# An antibody against a Streptomyces recombinase-domain protein

The surface this antibody covers is built mainly from two stretches of the target: an acidic loop, and a run of aromatic residues and prolines leading into a short, charged helix. The target is a Streptomyces protein containing a resolvase/invertase-type recombinase catalytic domain.

Target sequence: MESPERTEPPANASSAVLYVCIQPGQRIRKLPEQRAVDEGHACADKNGMRFVAEVTDPYGEPVPQEREGWLRVREMAERGEMTSVITRWPNAISPYRELRHPEISWLRERGVRVLFSWPPLSVLGSGES

Starting antibody Fv: VH: QVQLLESGGKLVKPGGSLRLSCAASGFKFSKHSMIWIRQAPGKGLEWISYISRLSIIPIYADSLMGRFTISRDNAKNSLYLQMNSLRTEDTAVYYCARLITVIVSFGMHIEIIDHWGQGTLVTVSS VL: DIVMTQSPLSLPVTPGEPASISCRSSQSLLYSDGITGLEWYLQKPGQSPQLLIYLASNRYSGVPDRFSGSGSGTDFTLKISRVEAEDAGVYYCMQSLHLRRTFGGGTKVEIK

Predicted starting complex, target first:
């Protein structure tokens, strides 16, 4: 759709926000969280994207609208600050499709794709096993 | 010790209204999503409503046709179900139930029902 | 909605003998990482339901090891290796994959 009010999109690259869930109360990422970050960077590299922010939330809240980090992702999307959100898998948004699908649609309506870094995107189309 | 105690169930005429309460103790109520489930006499279990921790998301079974409203007061450790336009088919024991988050591999987290209250009987009859 | 079907409806069992209860879902209960959103509950006579098994195969705290759950995808089984008198009641499976949870019709276990 038309977006004439954006001042400057990122030059020569699609822009992304990395969304990472971490263990509650942790200030330092543990190995599983670092692995999710590494997967996200691999996903961005494969798709020719660069990150404009990394946003974190603690695990334990399945409702995205009740998480501070996810609300910040929504605000960034409203301001046109990125074209993609990369997160590890659907449960990072919500375990419930009733809550996850509306958020994905809400982002899509604002020009923001959601990409899952696990498993690789090409696996979604094969449908085997 | 986790306890959930429903109250407010009684005999009500069709078309009437009733408010159920669920008092929680022994855990941090505000850290848990909550559910209402009902069981008609001699029948199975039916999920009817869900409310998120901060009340941003209430969800209802389609069978309720918009007649019920779930709410909570985290300061009072209480869950509520406002039931309007009651029908005879709403006759049931109503349970409140607690969800807990089970964190499984790599930060995937899932909610499961781990505790149910004692139930309160609602009878809708002329 | 996901339809949950249990069999048998009634299961009379001699004390000390095994029991097996089946549950089938109308669609897969697998999350993307292979975790299965299925729970088993026991409702003893006159009581509210209590959690036995979560995520298909995990025993809840305090549940005796004679209870076991198995299955994946759409077909699930609860087994009791040696039924005791206190195990009488109605057993329900429930899917937890969706926010809108649905229960099986129940299996009444009776001790003879």
């Amino acid at each position: 759709m038309e977006s004439p009010e954006r001042t400057e999109p990122p030059a020569n690259a699609s822009s992304a926000v990395l969304y990472v869930c971490i263990q509650p109360g942790q200030r330092i990422r543990k190995l599983p969280e670092q692995r999710a970050v590494d997967e996200g960077h691999a996903c961005a590299d494969k798709n020719g994207m660069r990150f404009v922010a990394e946003v974190t939330d603690p695990y334990g809240e399945p409702v995205p609208q009740e998480r501070e980090g996810w609300l910040r992702v929504r605000e960034m999307a409203e301001r046109g600050e990125m074209t993609s959100v990369i997160t590890r898998w659907p449960n990072a948004i919500s375990p419930y499709r009733e809550l996850r699908h509306p958020e994905i649609s809400w982002l899509r309506e604002r020009g923001v794709r959601v990409l899952f870094s696990w498993p690789p995107l090409s696996v979604l189309g094969s449908g085997e096993s | 010790q986790v306890q959930l105690l429903e109250s407010g169930g009684k005999l009500v005429k069709p078309g009437g209204s009733l408010r159920l309460s669920c008092a929680a103790s022994g855990f941090k109520f505000s850290k848990h999503s909550m559910i209402w489930i009902r069981q008609a006499p001699g029948k199975g279990l039916e999920w009817i409503s869900y409310i998120s921790r901060l009340s941003i998301i209430p969800i209802y079974a389609d069978s309720l046709m918009g007649r019920f409203t779930i709410s909570r007061d985290n300061a009072k450790n209480s869950l509520y179900l406002q039931m309007n336009s009651l029908r005879t088919e709403d006759t049931a024991v109503y349970y409140c139930a607690r969800l807990i988050t089970v964190i499984v591999s790599f930060g995937m987290h899932i909610e499961i029902i781990d505790h149910w209250g004692q139930g309160t009987l609602v009878t809708v009859s002329s | 909605d996901i339809v949950m079907t249990q069999s048998p409806l009634s299961l009379p069992v001699t004390p000390g003998e095994p029991a097996s209860i089946s549950c089938r879902s109308s669609q897969s209960l697998l999350y993307s990482d292979g975790i299965t959103g299925l729970e088993w509950y026991l409702q003893k006579p006159g009581q509210s339901p209590q959690l036995l098994i979560y995520l298909a195969s995990n025993r809840y705290s305090g549940v005796p090891d004679r209870f076991s759950g198995s299955g994946s995808g759409t077909d699930f089984t609860l087994k009791i290796s040696r039924v005791e008198a206190e195990d009488a009641g109605v057993y329900y499976c429930m899917q937890s994959l969706h926010l809108r949870r649905t229960f099986g019709g129940g299996t009444k276990v009776e001790i003879k």

All structures and effects on binding described here are computed, not measured. Antibody residues are marked HC (heavy chain) or LC (light chain) and numbered sequentially along each chain. Unmarked residues belong to the target.

At the start, CDR-H2 gathers around Glu66, CDR-H3 reaches across both stretches, and CDR-L3 meets Tyr96 and Glu98. Each design is made from, and compared with, the best so far, which we call the baseline.

## CDR-H3 and the surrounding loops

The first design changes HC Ile56 to Met, HC Phe106 to Leu and LC Arg101 to Tyr, and comes out behind in the prediction. The methionine holds Glu66 but lets go of Gln65, while the leucine keeps Pro32 and adds Tyr59. The tyrosine reproduces the arginine's contacts with Tyr96, yet neighboring LC Arg100 loses its backbone hydrogen bond to Glu98. These losses may explain the result.

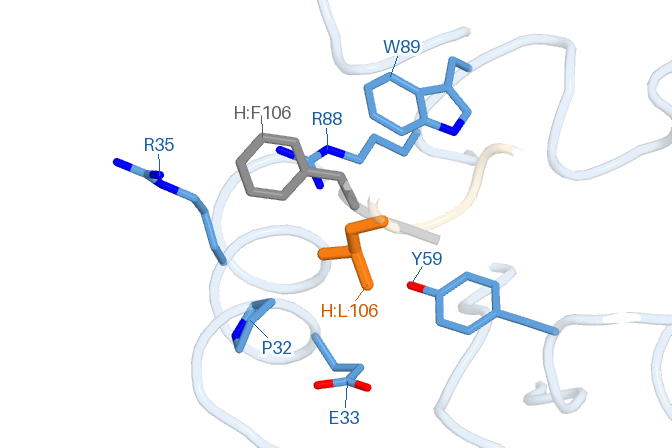
HC Phe106 to Leu near Pro32, Tyr59 and Trp89, with the old side chain gray, the new one orange and target residues blue. These views use one predicted model apiece and draw its polar contacts as dashes; some don't hold up in repeat predictions, and the text doesn't count them.

Changing HC His109 to Thr and LC Leu99 to Ile is predicted to strengthen binding. The histidine lies against Tyr59, Pro62 and Pro95; the smaller threonine keeps Pro62 and the backbone bond to Asn91, and hydrogen-bonds to the Gly60 backbone. In CDR-L3, the isoleucine and LC His98 both settle against Glu98, and LC Arg100 gains a salt bridge to it. Either mutation could be responsible, and both enter the baseline.

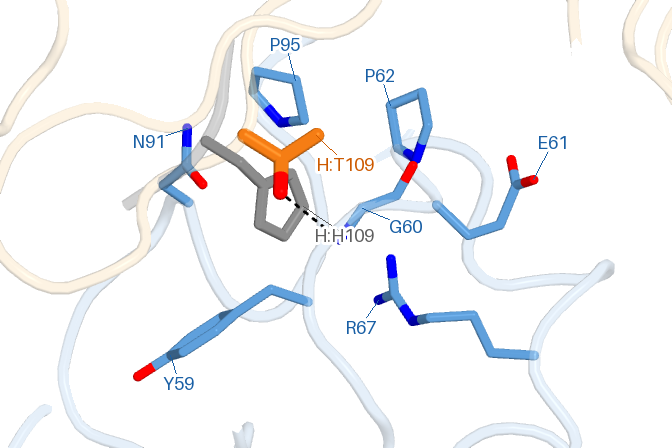
HC His109 to Thr among Tyr59, Gly60, Pro62, Asn91 and Pro95.

With LC Tyr31 to Phe and LC Arg101 to Tyr, the design falls far behind in the prediction. The phenylalanine keeps Pro95 and adds Tyr96, but the new tyrosine makes no lasting contact, forfeiting the arginine's hydrogen bond and packing with Tyr96. HC Thr109 also loses its bond to Asn91. New contacts elsewhere apparently cannot compensate.

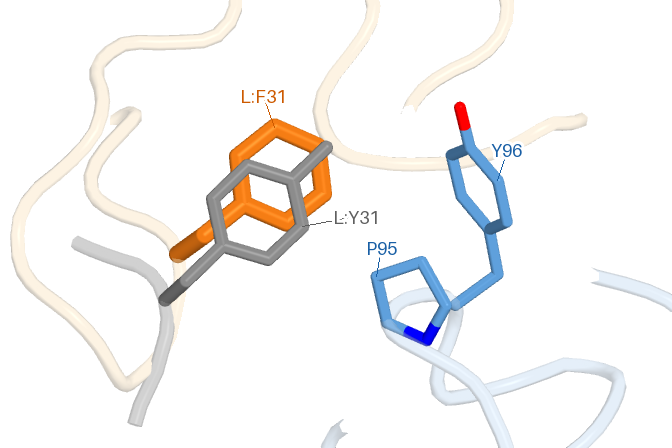
LC Tyr31 to Phe beside Pro95 and Tyr96.

The next design combines HC Ile103 to Val, HC Met108 to Leu and LC Ser32 to Val, and comes out ahead in the prediction. HC Val103 rests on Tyr59, which the isoleucine only grazes, HC Leu108 keeps Trp89 and Asn91, and LC Val32 trades Pro90 for Leu121. HC Phe106 spreads onto Ile22, Gln23 and Glu33. Better nonpolar packing plausibly outweighs HC Thr109 leaving Gly60 and Pro62. All three mutations carry forward.

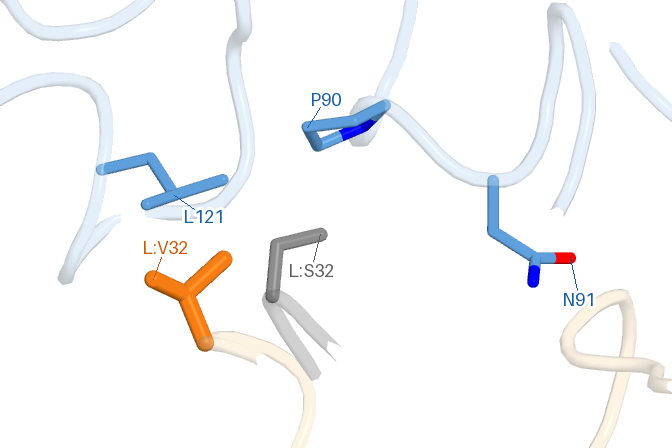
LC Ser32 to Val near Pro90, Asn91 and Leu121.

## Charged positions along the acidic loop and helix

Mutating HC Arg53 to Ser and LC His98 to Arg is predicted to weaken binding. HC Arg53 forms a salt bridge with Glu61 and hydrogen bonds with Gly60 and Glu66; the short, neutral serine bonds only to Glu66. LC Arg98 keeps Glu98 but also lies against Arg97, bringing like charges together. Either change in charge could be costly.

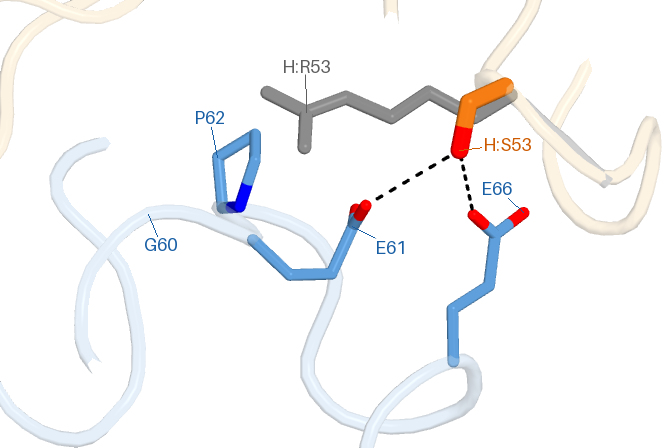
HC Arg53 to Ser beside Gly60, Glu61 and Glu66.

Pairing HC Leu54 to Lys with LC His98 to Arg leaves predicted binding about the same, so the baseline stands. Lysine preserves the leucine's packing and backbone bond with Glu66, and LC Arg98 again sits by Arg97. That proximity seems tolerable, which points to HC Arg53 as the likelier loss in the previous design.

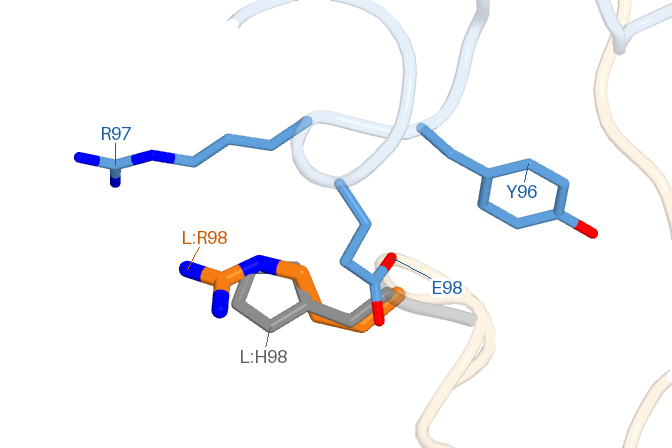
LC His98 to Arg near Tyr96, Arg97 and Glu98.

A design carrying HC Glu111 to Leu and LC Leu97 to Met comes out behind in the prediction. HC Leu111 still covers Pro62 and Tyr96, but a backbone hydrogen bond to Tyr96 replaces the glutamate's side-chain bond. The LC residue only brushes the target in either form. The missing carboxylate may matter, as may CDR-H3 contacts lost at Gly60, Tyr59 and Ile22.

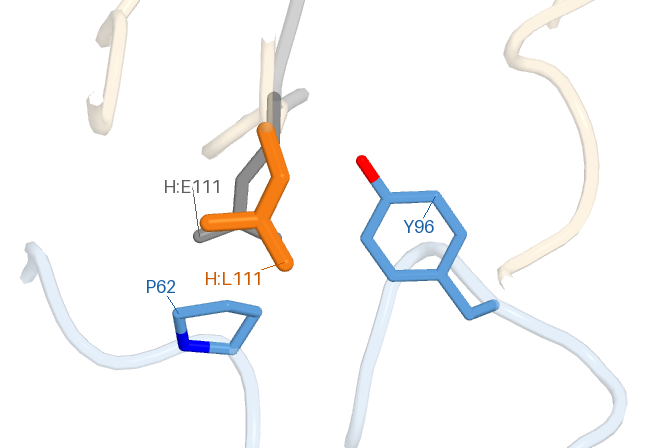
HC Glu111 to Leu against Pro62 and Tyr96.

## CDR-H2 and the tip of CDR-H3

Together, HC Leu54 to Lys, HC Val104 to Thr and HC Phe106 to Leu are predicted to weaken binding. The lysine again keeps Glu66, and neither residue at HC position 104 engages the target steadily. The phenylalanine's broad ring spans Ile22, Gln23, Pro32, Glu33 and Tyr59, whereas leucine finds only Trp89. That may contribute, along with hydrogen bonds lost by HC Ile56 and HC Thr101.

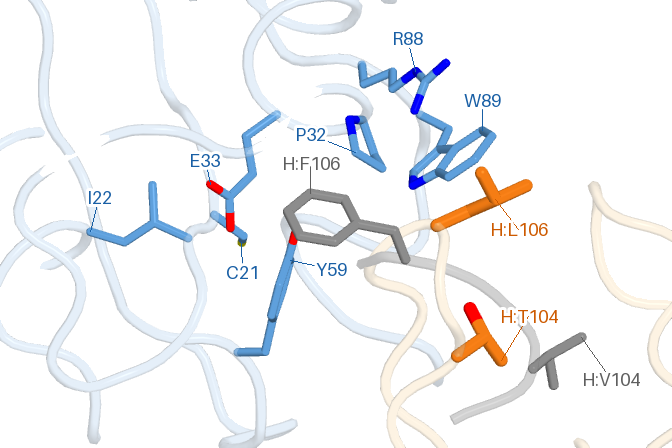
HC Phe106 to Leu and HC Val104 to Thr, with Ile22, Pro32, Tyr59 and Trp89.

Changing HC Arg53 to Lys, HC Ile56 to Ser and LC Arg101 to Pro puts the design far behind in the prediction. Lysine keeps the Glu61 salt bridge but misses the Gly60 backbone, and serine exchanges Gln65 packing for another bond to Glu66. Proline abandons Tyr96 and may distort CDR-L3, since the salt bridge from LC Arg100 to Glu98 also disappears.

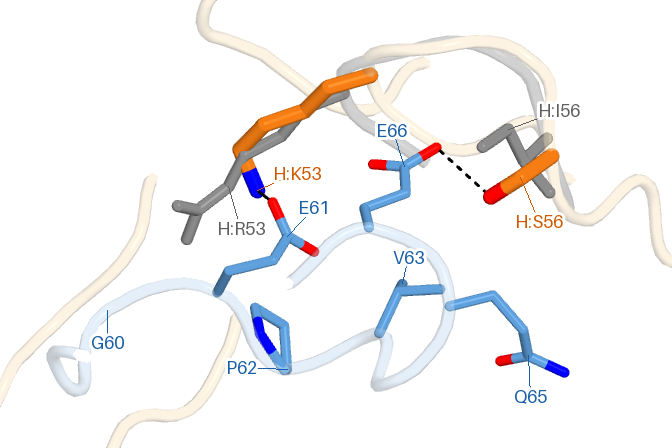
HC Arg53 to Lys and HC Ile56 to Ser along Gly60, Glu61, Gln65 and Glu66.

With HC Ile56 to Val, HC Ile57 to Val and HC Phe106 to Leu, predicted binding weakens. HC Val57 still reaches Val63 and Leu99, but HC Val56 loses Gln65 and the leucine retains only Pro32. The smaller side chains probably cover too little surface.

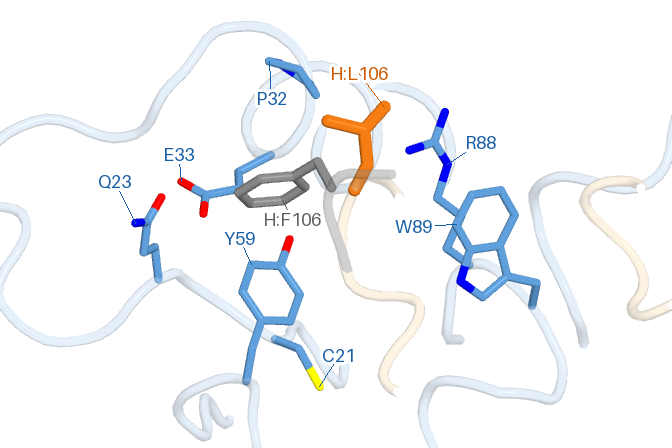
HC Phe106 to Leu near Gln23, Pro32, Glu33 and Tyr59.

Combining HC Arg53 to Ser, HC Leu54 to Lys and HC Ser105 to Ala is predicted to weaken binding greatly. The Glu61 salt bridge vanishes, and both CDR-H2 positions lose their backbone bonds to Glu66. The alanine gives up only a glancing contact with Trp89, so a loosened CDR-H2 is the likelier cause.

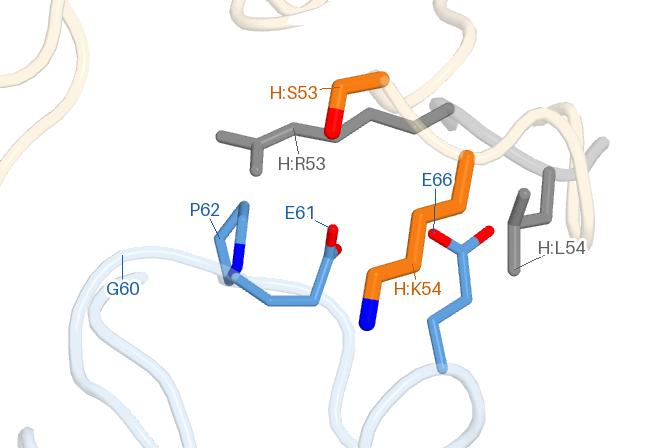
HC Arg53 to Ser and HC Leu54 to Lys beside Gly60, Glu61 and Glu66.

A design with HC Tyr50 to Phe and HC Ser55 to Asp comes out far behind in the prediction. The tyrosine rests on Tyr96, which phenylalanine hardly reaches. The aspartate loses the serine's backbone bond to Glu66, and HC Arg53 loses its own. Repulsion between the new carboxylate and Glu66 is plausible, though neither mutation is tested alone.

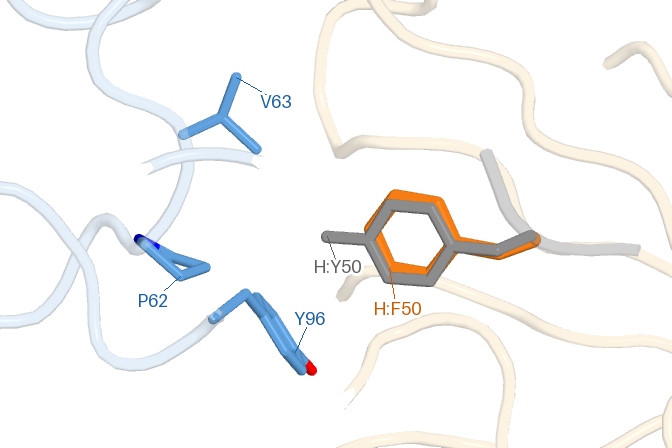
HC Tyr50 to Phe near Pro62, Val63 and Tyr96.

## CDR-L1 and the patch around Pro32

Mutating HC Phe106 to Leu and LC Tyr31 to Ser comes out roughly level in the prediction, and the baseline stays. Leucine keeps only Pro32, and serine drops the tyrosine's hydrogen bond and packing with the target's Arg100. LC Asp33, however, picks up Pro90 and Asn91, which may offset the loss of both rings.

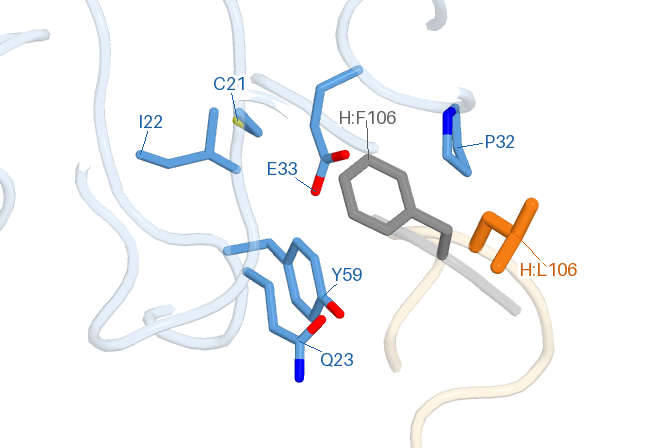
HC Phe106 to Leu among Ile22, Gln23, Pro32, Glu33 and Tyr59.

Changing LC Tyr31 to Arg and LC Ile35 to Phe is predicted to weaken binding. The new arginine leaves the target's Arg100, perhaps repelled by it, and merely skims Asn91 and Pro95. Phenylalanine loses the isoleucine's faint contact with Asn91. In CDR-H3, contacts with Ile22, Gln23 and Asn91 also go, which may add to the cost.

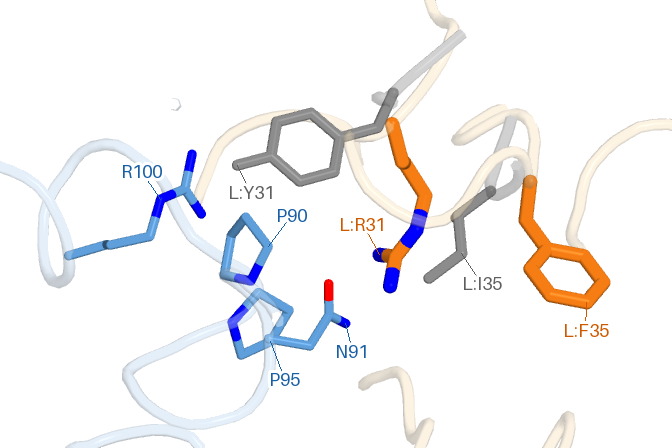
LC Tyr31 to Arg and LC Ile35 to Phe near the target's Asn91, Pro95 and Arg100.

HC Arg53 to Ser, HC Ser105 to Ala and HC Phe106 to Leu together land far behind in the prediction. A hydrogen bond to Glu61 replaces the arginine's whole network, and leucine holds just Pro32 and Tyr59. HC position 105 grazes Trp89 either way, so the other two mutations probably matter more.

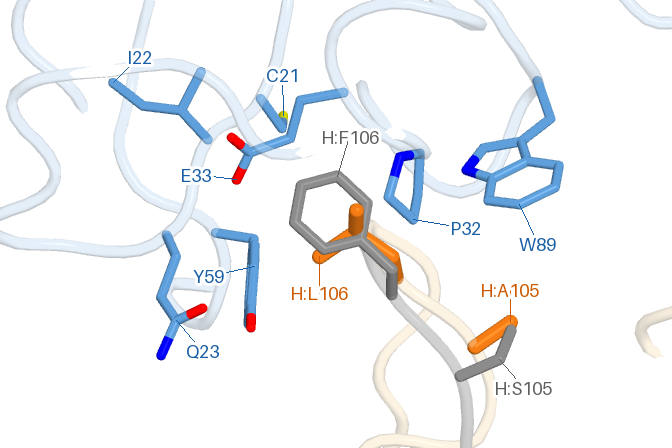
HC Phe106 to Leu and HC Ser105 to Ala, with Ile22, Pro32, Tyr59 and Trp89.

Pairing HC Ile56 to Tyr with HC Phe106 to Ser is predicted to weaken binding. Tyrosine preserves the contacts with Gln65 and Glu66. The small, polar serine leaves the entire patch around Pro32 for Trp89, which seems the likelier cost.

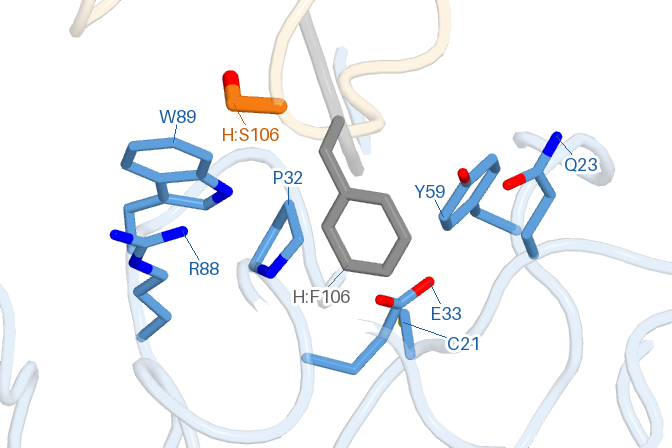
HC Phe106 to Ser near Gln23, Pro32, Tyr59 and Trp89.

## The whole interface

The best design is the fourth, which comes out far ahead of the start in the prediction, with a confidently modelled interface. It carries HC Ile103 to Val, HC Met108 to Leu, HC His109 to Thr, LC Ser32 to Val and LC Leu99 to Ile.

Final antibody Fv: VH: QVQLLESGGKLVKPGGSLRLSCAASGFKFSKHSMIWIRQAPGKGLEWISYISRLSIIPIYADSLMGRFTISRDNAKNSLYLQMNSLRTEDTAVYYCARLITVVVSFGLTIEIIDHWGQGTLVTVSS VL: DIVMTQSPLSLPVTPGEPASISCRSSQSLLYVDGITGLEWYLQKPGQSPQLLIYLASNRYSGVPDRFSGSGSGTDFTLKISRVEAEDAGVYYCMQSLHIRRTFGGGTKVEIK

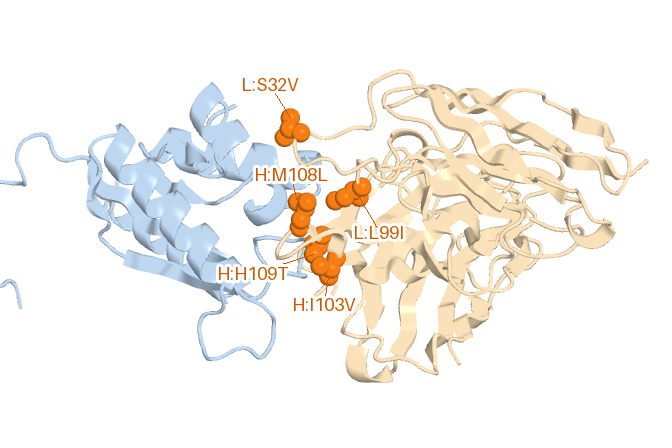
The final complex, with the target pale blue, the antibody pale orange and side chains that differ from the start as orange spheres.

Along the acidic loop, the predictions favor HC Arg53, which reaches both Glu61 and the Gly60 backbone, and a CDR-H2 that keeps its backbone bonds to Glu66. At Tyr96 they favor the hydrogen-bonding side chains of HC Glu111 and LC Arg101 alongside HC Tyr50, with LC Ile99 and positively charged LC Arg100 against Glu98.

Elsewhere they favor compact side chains, though these are tested only in groups: nonpolar HC Val103 on Tyr59, HC Leu108 on Trp89 and LC Val32 on Leu121, with polar HC Thr109 by Asn91. The patch around Pro32 appears to prefer aromatic HC Phe106, since leucine draws level only once, alongside new CDR-L1 contacts.

Judging by these predictions, avoid replacing HC Arg53 or LC Arg101, placing an acid beside Glu66, or shrinking several packing side chains at once.